The starting design is an 84-residue minibinder against BamE, a bacterial outer membrane protein assembly factor. Its second strand pairs with a BamE strand, while its first helix lies across the target's sheet.

Target sequence: MRRAALSVWMALAATLIAGCAGRNFVRPSDEAFKLGETRYSQLVQQLGEPRRQGTLVRNGREIQAASYSYATQFDEPLEPGVVPARAMSYYFVDGMLVGQEFISSFKSDNSDFDATKVTAITKGSTDRAEVIRLLGKPTATYIFPMVKETAGPAIGYNYAATFRQSPFSIKFTRKLLRVSFDAADRVSDVEFVSSQ

Starting binder: QYKKTYELNIDKFTFTFDDDPADIDQFLVFMGASLAIIKQEYGKDILKNLYDATSDKYDESDDDDENVKEFLKILLEVLKELLQ

Predicted structure:
Amino acid sequence: MRRAALSVWMALAATLIAGCAGRNFVRPSDEAFKLGETRYSQLVQQLGEPRRQGTLVRNGREIQAASYSYATQFDEPLEPGVVPARAMSYYFVDGMLVGQEFISSFKSDNSDFDATKVTAITKGSTDRAEVIRLLGKPTATYIFPMVKETAGPAIGYNYAATFRQSPFSIKFTRKLLRVSFDAADRVSDVEFVSSQ
Amino acid sequence: QYKKTYELNIDKFTFTFDDDPADIDQFLVFMGASLAIIKQEYGKDILKNLYDATSDKYDESDDDDENVKEFLKILLEVLKELLQ
């Protein structure tokens, strides 16, 4: 039995029987919610109940996280061997929005970014417009306490993927960049983490 | 800032990751998706075996790296959800 013939049967059976992980969604526009203003109740009113909720602590404050997610093997991933998935995460302090993050390994709306550009970012020198020129449209925005800086919103770039290297071998990779800006709109902090 | 690559063999499975708990929400979403697809392809029993092996490994993990303990905790949560 050839791979193509088996794939068609397995894909059709999986599509008809099992459904997909989570509920699909479209990334909301950047203007849909406002950091420091949008309430958790407004988020739920617009998007419905989140797929998952949790808590974390950053910079001495408890943060409530709410996320929406979707994954399927029956759509095109950005990279071969990836299970395409997308997530939109929202972060609240006392019901007020303090962060939002989009991640996708789907080819159509992937959140990948060119990590080789990170070394061009210079604290005290690079400004917000230049960061966006280097890396493109941010996929995340944050205010304190998601980041330490309080002068204005930070921007972020997040990409994650899960590779099935074999039927039972799963590799998780990610890269994350957060850039904070001071009152003069110059880079005050850079947080970069990348899988090897 | 040091990163460490982890390769865990649990039952039939091999898991590779190289980051800490800061990725927990992302990891839950993306790992859960992969395991859900494996459940559909191979059936529920393969995940039940993984759950039992993961549970044993977690119970023995008190002296392990905190990232390994957190991974095992997350894996148990994902598997519990998938086995409902």

Every structure here is computed, and each effect comes from a model's rating of the interface, not a measurement. Mutations are always in the binder, and target residues are marked as BamE's.

## Mutant 1

Q: Does p.Asp23Asn+p.Phe27Leu+p.Phe30Met damage predicted binding?

A: It doesn't; predicted binding is stable. Loop residue 23 loses its salt bridge to BamE Arg174 but still touches it. In the first helix, Leu27 and Met30 both keep contact with BamE Phe172, suggesting that other greasy side chains can replace these rings. The starting design remains the current lead.

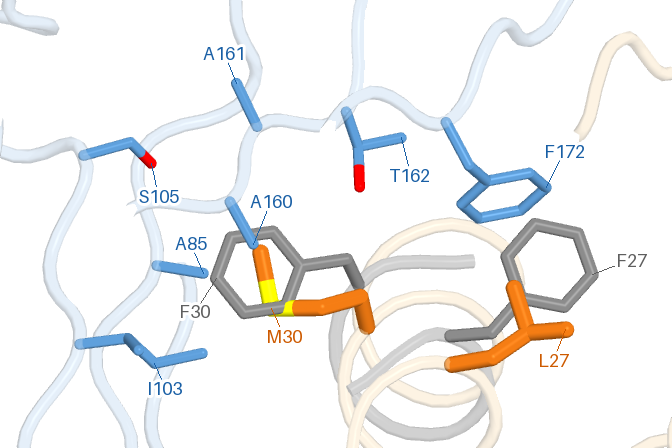
Close-up of p.Phe30Met and p.Phe27Leu with BamE Ala85, Ala160 and Phe172, showing old side chains in gray, new ones in orange and the target in blue. Here and below, any dashes link polar atoms that lie close in one sampled model; a bond that most other predictions lack is treated as absent in the text.

## Mutant 2

Q: Is p.Asp18Met+p.Asp19Asn predicted to bind tighter, looser or the same?

A: About the same. At the end of the pairing strand, Met18 trades a hydrogen bond to BamE Ser195 for packing against BamE Ser194 and Ser195. Position 19 has no lasting contact either way.

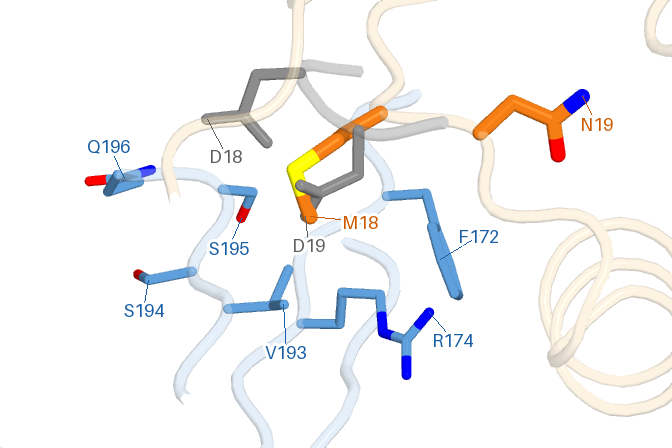
p.Asp18Met and p.Asp19Asn with BamE Ser194 and Ser195.

## Mutant 3

Q: Is p.Lys3Phe+p.Gln26Val enhancing, neutral or detrimental for predicted affinity?

A: Neutral. The binder shifts, and Phe3, near its N-terminus, adds contacts with BamE Arg174 and Val193. Val26 meets BamE Ile103 just as glutamine does. The extra packing brings no net gain.

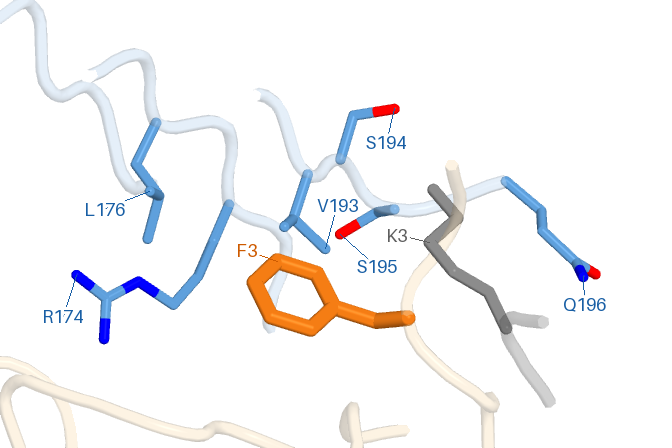
p.Lys3Phe with BamE Arg174, Val193 and Ser194.

## Mutant 4

Q: Does p.Phe13Met+p.Tyr42Gln harm modelled binding?

A: It does; modelled binding suffers badly. Phe13 in the strand and Tyr42 in the first helix both rest against BamE Phe168. Met13 loses that contact, and Gln42 instead hydrogen-bonds to the backbone of BamE Pro167. The binder moves and its strand pairing loosens, plausibly because the aromatic cluster is gone.

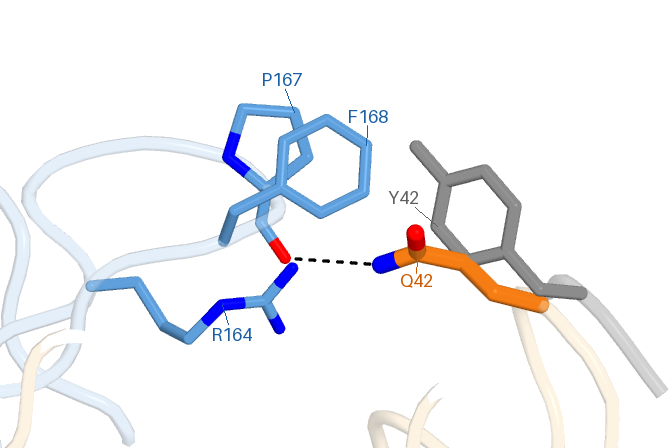
p.Tyr42Gln with BamE Pro167 and Phe168.

## Mutant 5

Q: What is the predicted verdict on p.Lys3Thr+p.Phe13His+p.Asp19Gln: tighter, looser or the same?

A: Much the same. Thr3 only grazes BamE's C-terminal end, and Gln19 stays clear of the target. Despite a shift in pose, His13 still lies against BamE Phe168, so its flat ring may stand in for phenylalanine.

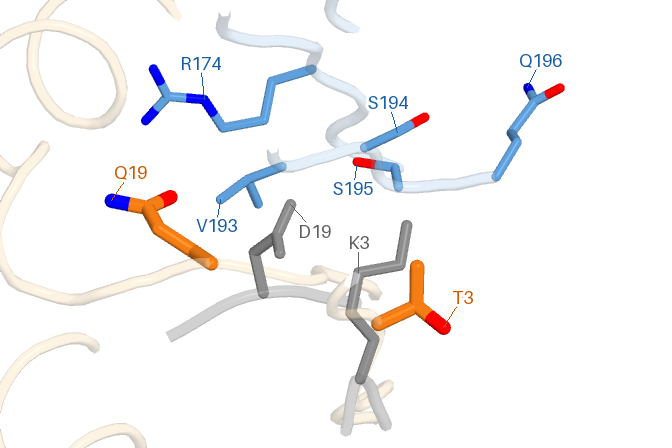
p.Lys3Thr and p.Asp19Gln with BamE Ser194, Ser195 and Gln196.

## Mutant 6

Q: Does p.Asp25Leu+p.Leu28Phe rate as enhancing, neutral or detrimental for computed affinity?

A: Enhancing. Early in the first helix, Leu25 gives up aspartate's salt bridge to BamE Arg52 and settles onto BamE Ala65 and Ser67. Phe28 keeps the packing against that arginine, which gains a salt bridge from binder Glu81. Nonpolar cover probably suits these small target residues, though the mutations share the credit. This becomes the current lead.

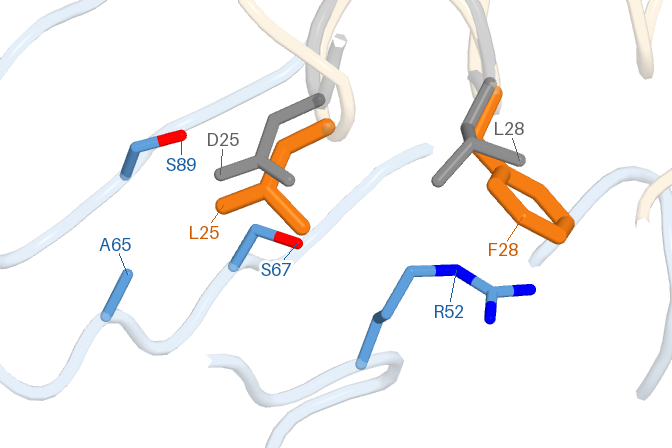
p.Asp25Leu and p.Leu28Phe with BamE Arg52, Ala65 and Ser67.

## Mutant 7

Q: Is p.Lys12Arg+p.Phe13Tyr+p.Glu41Arg expected to damage binding?

A: Yes; predicted binding suffers. Arg41 replaces a salt bridge to BamE Arg164 with a likely repulsion. Arg12 adds hydrogen bonds to BamE Phe168 and Ser169, but Tyr13 slides off that phenylalanine. As the binder shifts, its Thr14 and Thr16 each lose a backbone bond to the target.

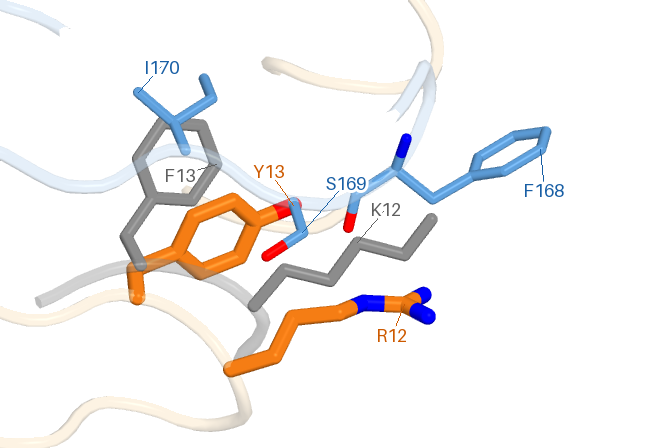
p.Lys12Arg and p.Phe13Tyr with BamE Phe168, Ser169 and Ile170, the old binder overlaid on the new pose.

## Mutant 8

Q: Should we expect tighter, looser or the same binding from p.Phe30Gln+p.Leu82Ile?

A: About the same, by prediction. Gln30 loses some of the ring's packing but still meets BamE Ala160 and Phe172, and its hydrogen bond to BamE Thr162 may compensate. In the last helix, Ile82 only brushes BamE Cys20, which leucine rests against.

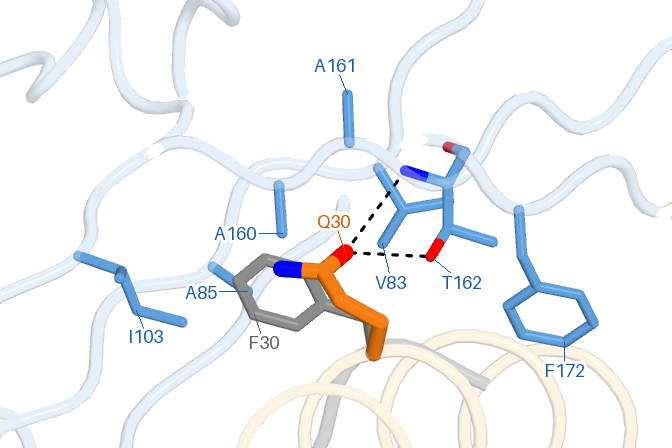
p.Phe30Gln with BamE Ala160, Thr162 and Phe172.

## Mutant 9

Q: How does p.Tyr2Asn+p.Phe27Leu+p.Ser34Val affect predicted affinity: enhancing, neutral or detrimental?

A: Enhancing. Midway along the first helix, Ser34 touches only BamE Ile170, whereas Val34 also reaches BamE Val83, Thr162 and Arg164. Leu27 stays on BamE Phe172, position 2 remains out of contact, and binder Asp20 gains a salt bridge to BamE Arg174. Valine filling a largely nonpolar gap is a likely explanation, though it is never tested alone. This is now the current lead, retaining Leu25 and Phe28.

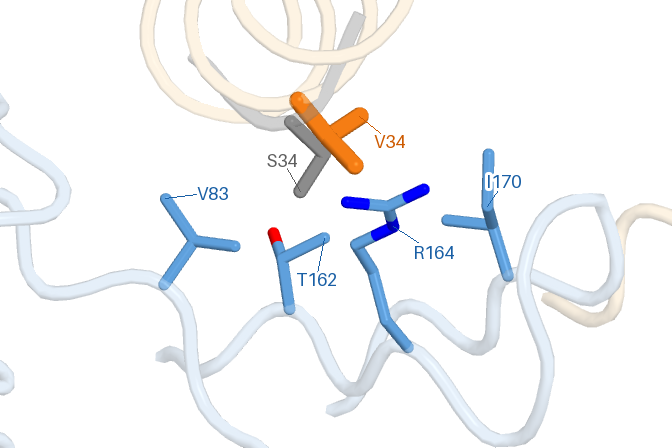
p.Ser34Val with BamE Val83, Thr162, Arg164 and Ile170.

## Mutant 10

Q: Does p.Lys12Pro+p.Ala22Glu+p.Tyr42Pro hurt computed binding?

A: It does, severely. Pro12 still touches BamE Phe168, but Pro42 loses it, and the binder shifts. Loop residue Glu22 barely reaches BamE Arg58. Proline at 42 removes a ring and may also distort the helix, since it cannot donate a backbone hydrogen bond.

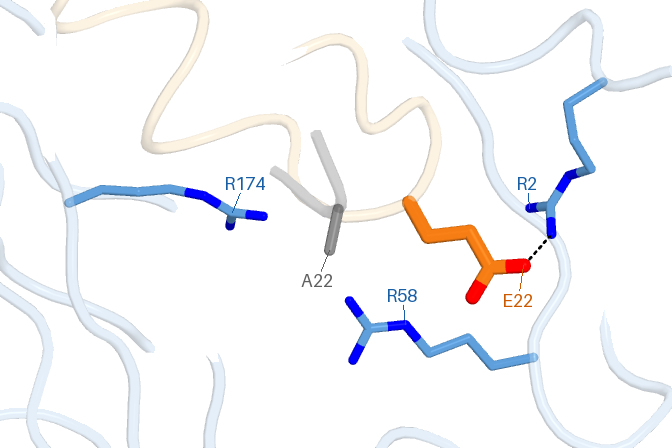
p.Ala22Glu with BamE Arg58 and Arg174.

## Mutant 11

Q: Does p.Thr5Ala+p.Glu41Leu come out tighter, looser or the same in the model?

A: Roughly the same. Leu41 exchanges the salt bridge for packing on BamE Gln73 and Arg164, while first-strand position 5 stays marginal. The binder shifts, and its Phe13 and Thr14 lose contacts with BamE Phe168. The contacts don't clearly explain why this is tolerated.

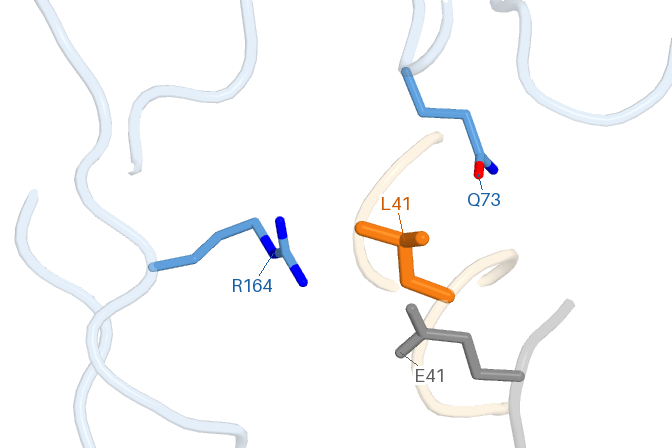
p.Glu41Leu with BamE Gln73 and Arg164.

## Mutant 12

Q: Is the predicted effect of p.Thr14Met+p.Asp23Trp+p.Phe28Glu on affinity enhancing, neutral or detrimental?

A: Detrimental. Met14 keeps the strand pairing but loses BamE Ser169. Trp23 forfeits the salt bridge to BamE Arg174 and finds no other partner. Glu28 gains a salt bridge to BamE Arg52, but this apparently cannot offset the losses.

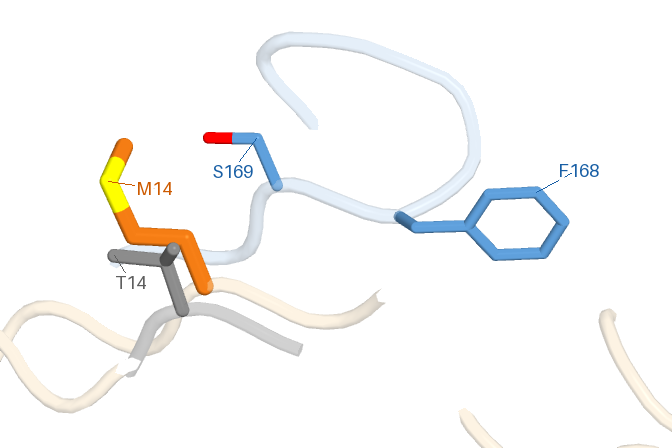
p.Thr14Met with BamE Phe168 and Ser169.

## Mutant 13

Q: Does p.Asp23Asn+p.Tyr42Glu weaken predicted binding?

A: Yes, it drops sharply. Asn23 swaps its salt bridge for hydrogen bonds to BamE Arg174 and Arg178. Glu42 leaves BamE Phe168, and binder Phe13 and Thr14 let go of it too as the pose changes. Since Asn23 is tolerated in mutant 1, suspicion falls on position 42.

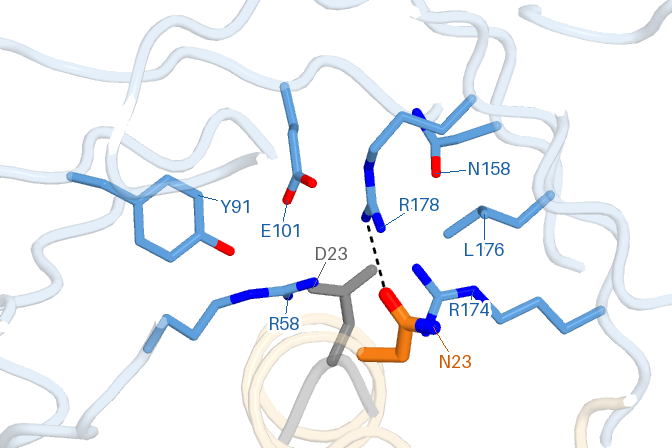
p.Asp23Asn with BamE Glu101, Arg174 and Arg178.

## Mutant 14

Q: Is modelled binding tighter, looser or the same with p.Phe15Gly+p.Gln26Gly+p.Glu41Asp?

A: Far looser, and the model cannot place the binder reliably. The glycines remove side chains that rest on BamE Ile170 and Ile103, and could destabilize strand and helix. Asp41 shortens the partner of BamE Arg164. Without a trustworthy structure, blame can't be divided.

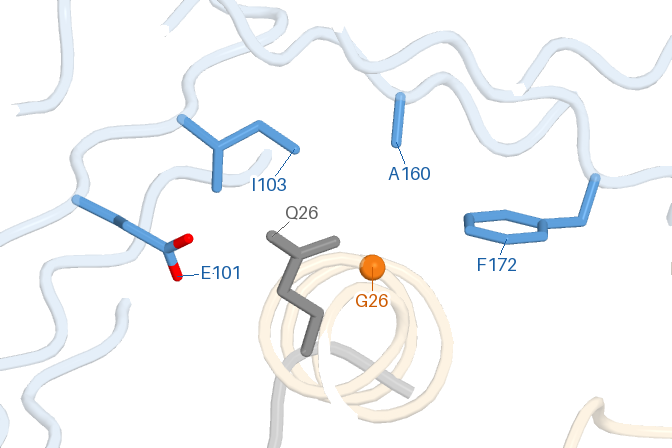
p.Gln26Gly with BamE Glu101 and Ile103.

## Mutant 15

Q: Would p.Phe13Gln+p.Phe30Tyr+p.Ile38Met be enhancing, neutral or detrimental for predicted affinity?

A: Strongly detrimental. Tyr30 keeps its packing and adds hydrogen bonds to BamE Ser105 and Ala160. However, Gln13 and helix residue Met38 both lose BamE Phe168, touching only BamE Ile170. The binder shifts and strand pairing frays, suggesting that the new bonds cannot make up for that cluster.

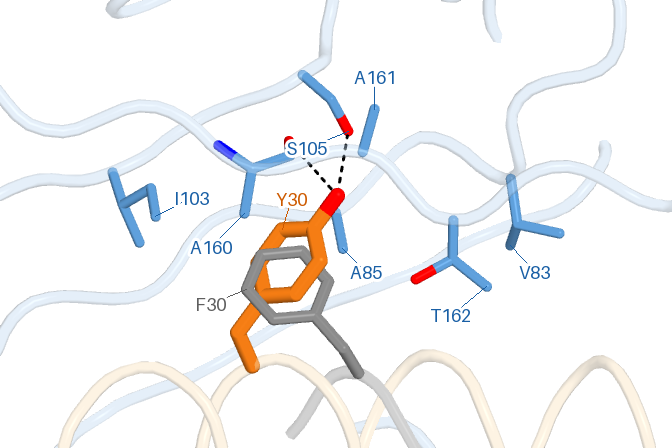
p.Phe30Tyr with BamE Ala85, Ser105 and Ala160.

## Mutant 16

Q: Is p.Asp18Ser+p.Ile37Arg+p.Phe71Ile predicted to damage binding?

A: It is; binding suffers in the model. Ser18 drops the hydrogen bond to BamE Ser195. Arg37 loses packing on BamE Val83 and brings positive charge near BamE Arg164, while Ile71 in the last helix no longer reaches BamE Phe172. Repulsion and lost packing may both contribute.

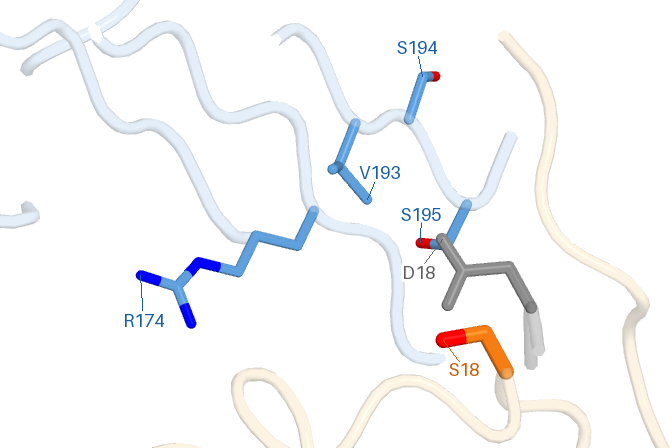
p.Asp18Ser with BamE Ser194 and Ser195.

## What BamE wants from a binder

The best design overall is mutant 9, carrying p.Tyr2Asn+p.Asp25Leu+p.Phe27Leu+p.Leu28Phe+p.Ser34Val. It has a confidently modelled interface and is predicted to bind better than the start.

Final binder: QNKKTYELNIDKFTFTFDDDPADILQLFVFMGAVLAIIKQEYGKDILKNLYDATSDKYDESDDDDENVKEFLKILLEVLKELLQ

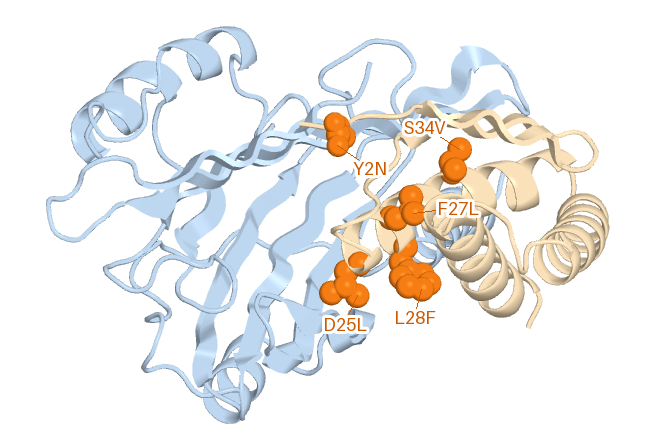
The whole final complex, with BamE in pale blue, the binder in pale orange and side chains that differ from the start as orange spheres.

The predictions favor a strand that pairs, through binder positions 14 and 16, with the backbone of BamE Phe168, Ile170 and Phe172. They also favor enclosing BamE Phe168 with binder Phe13, Ile38 and Tyr42. Every mutant replacing Tyr42 fares far worse, although each carries other changes. At 13, histidine is tolerated, but mutants with methionine, glutamine or tyrosine lose ground.

Along the first helix, the model prefers nonpolar side chains: Leu25 over BamE Ala65 and Ser67, Phe28 against BamE Arg52, and Val34 between BamE Val83 and Ile170. Binder Leu27, Phe30 and Phe71 cover BamE Phe172, with methionine or glutamine acceptable at 30.

Acidic side chains at binder positions 20, 23, 41 and 81 complement BamE's arginines, though the salt bridges at 23 and 41 appear replaceable. The predictions argue against arginine at 37 or 41, near BamE Arg164, against glycine or proline in the binding strand and helix, and against stripping away the packing around BamE Phe168.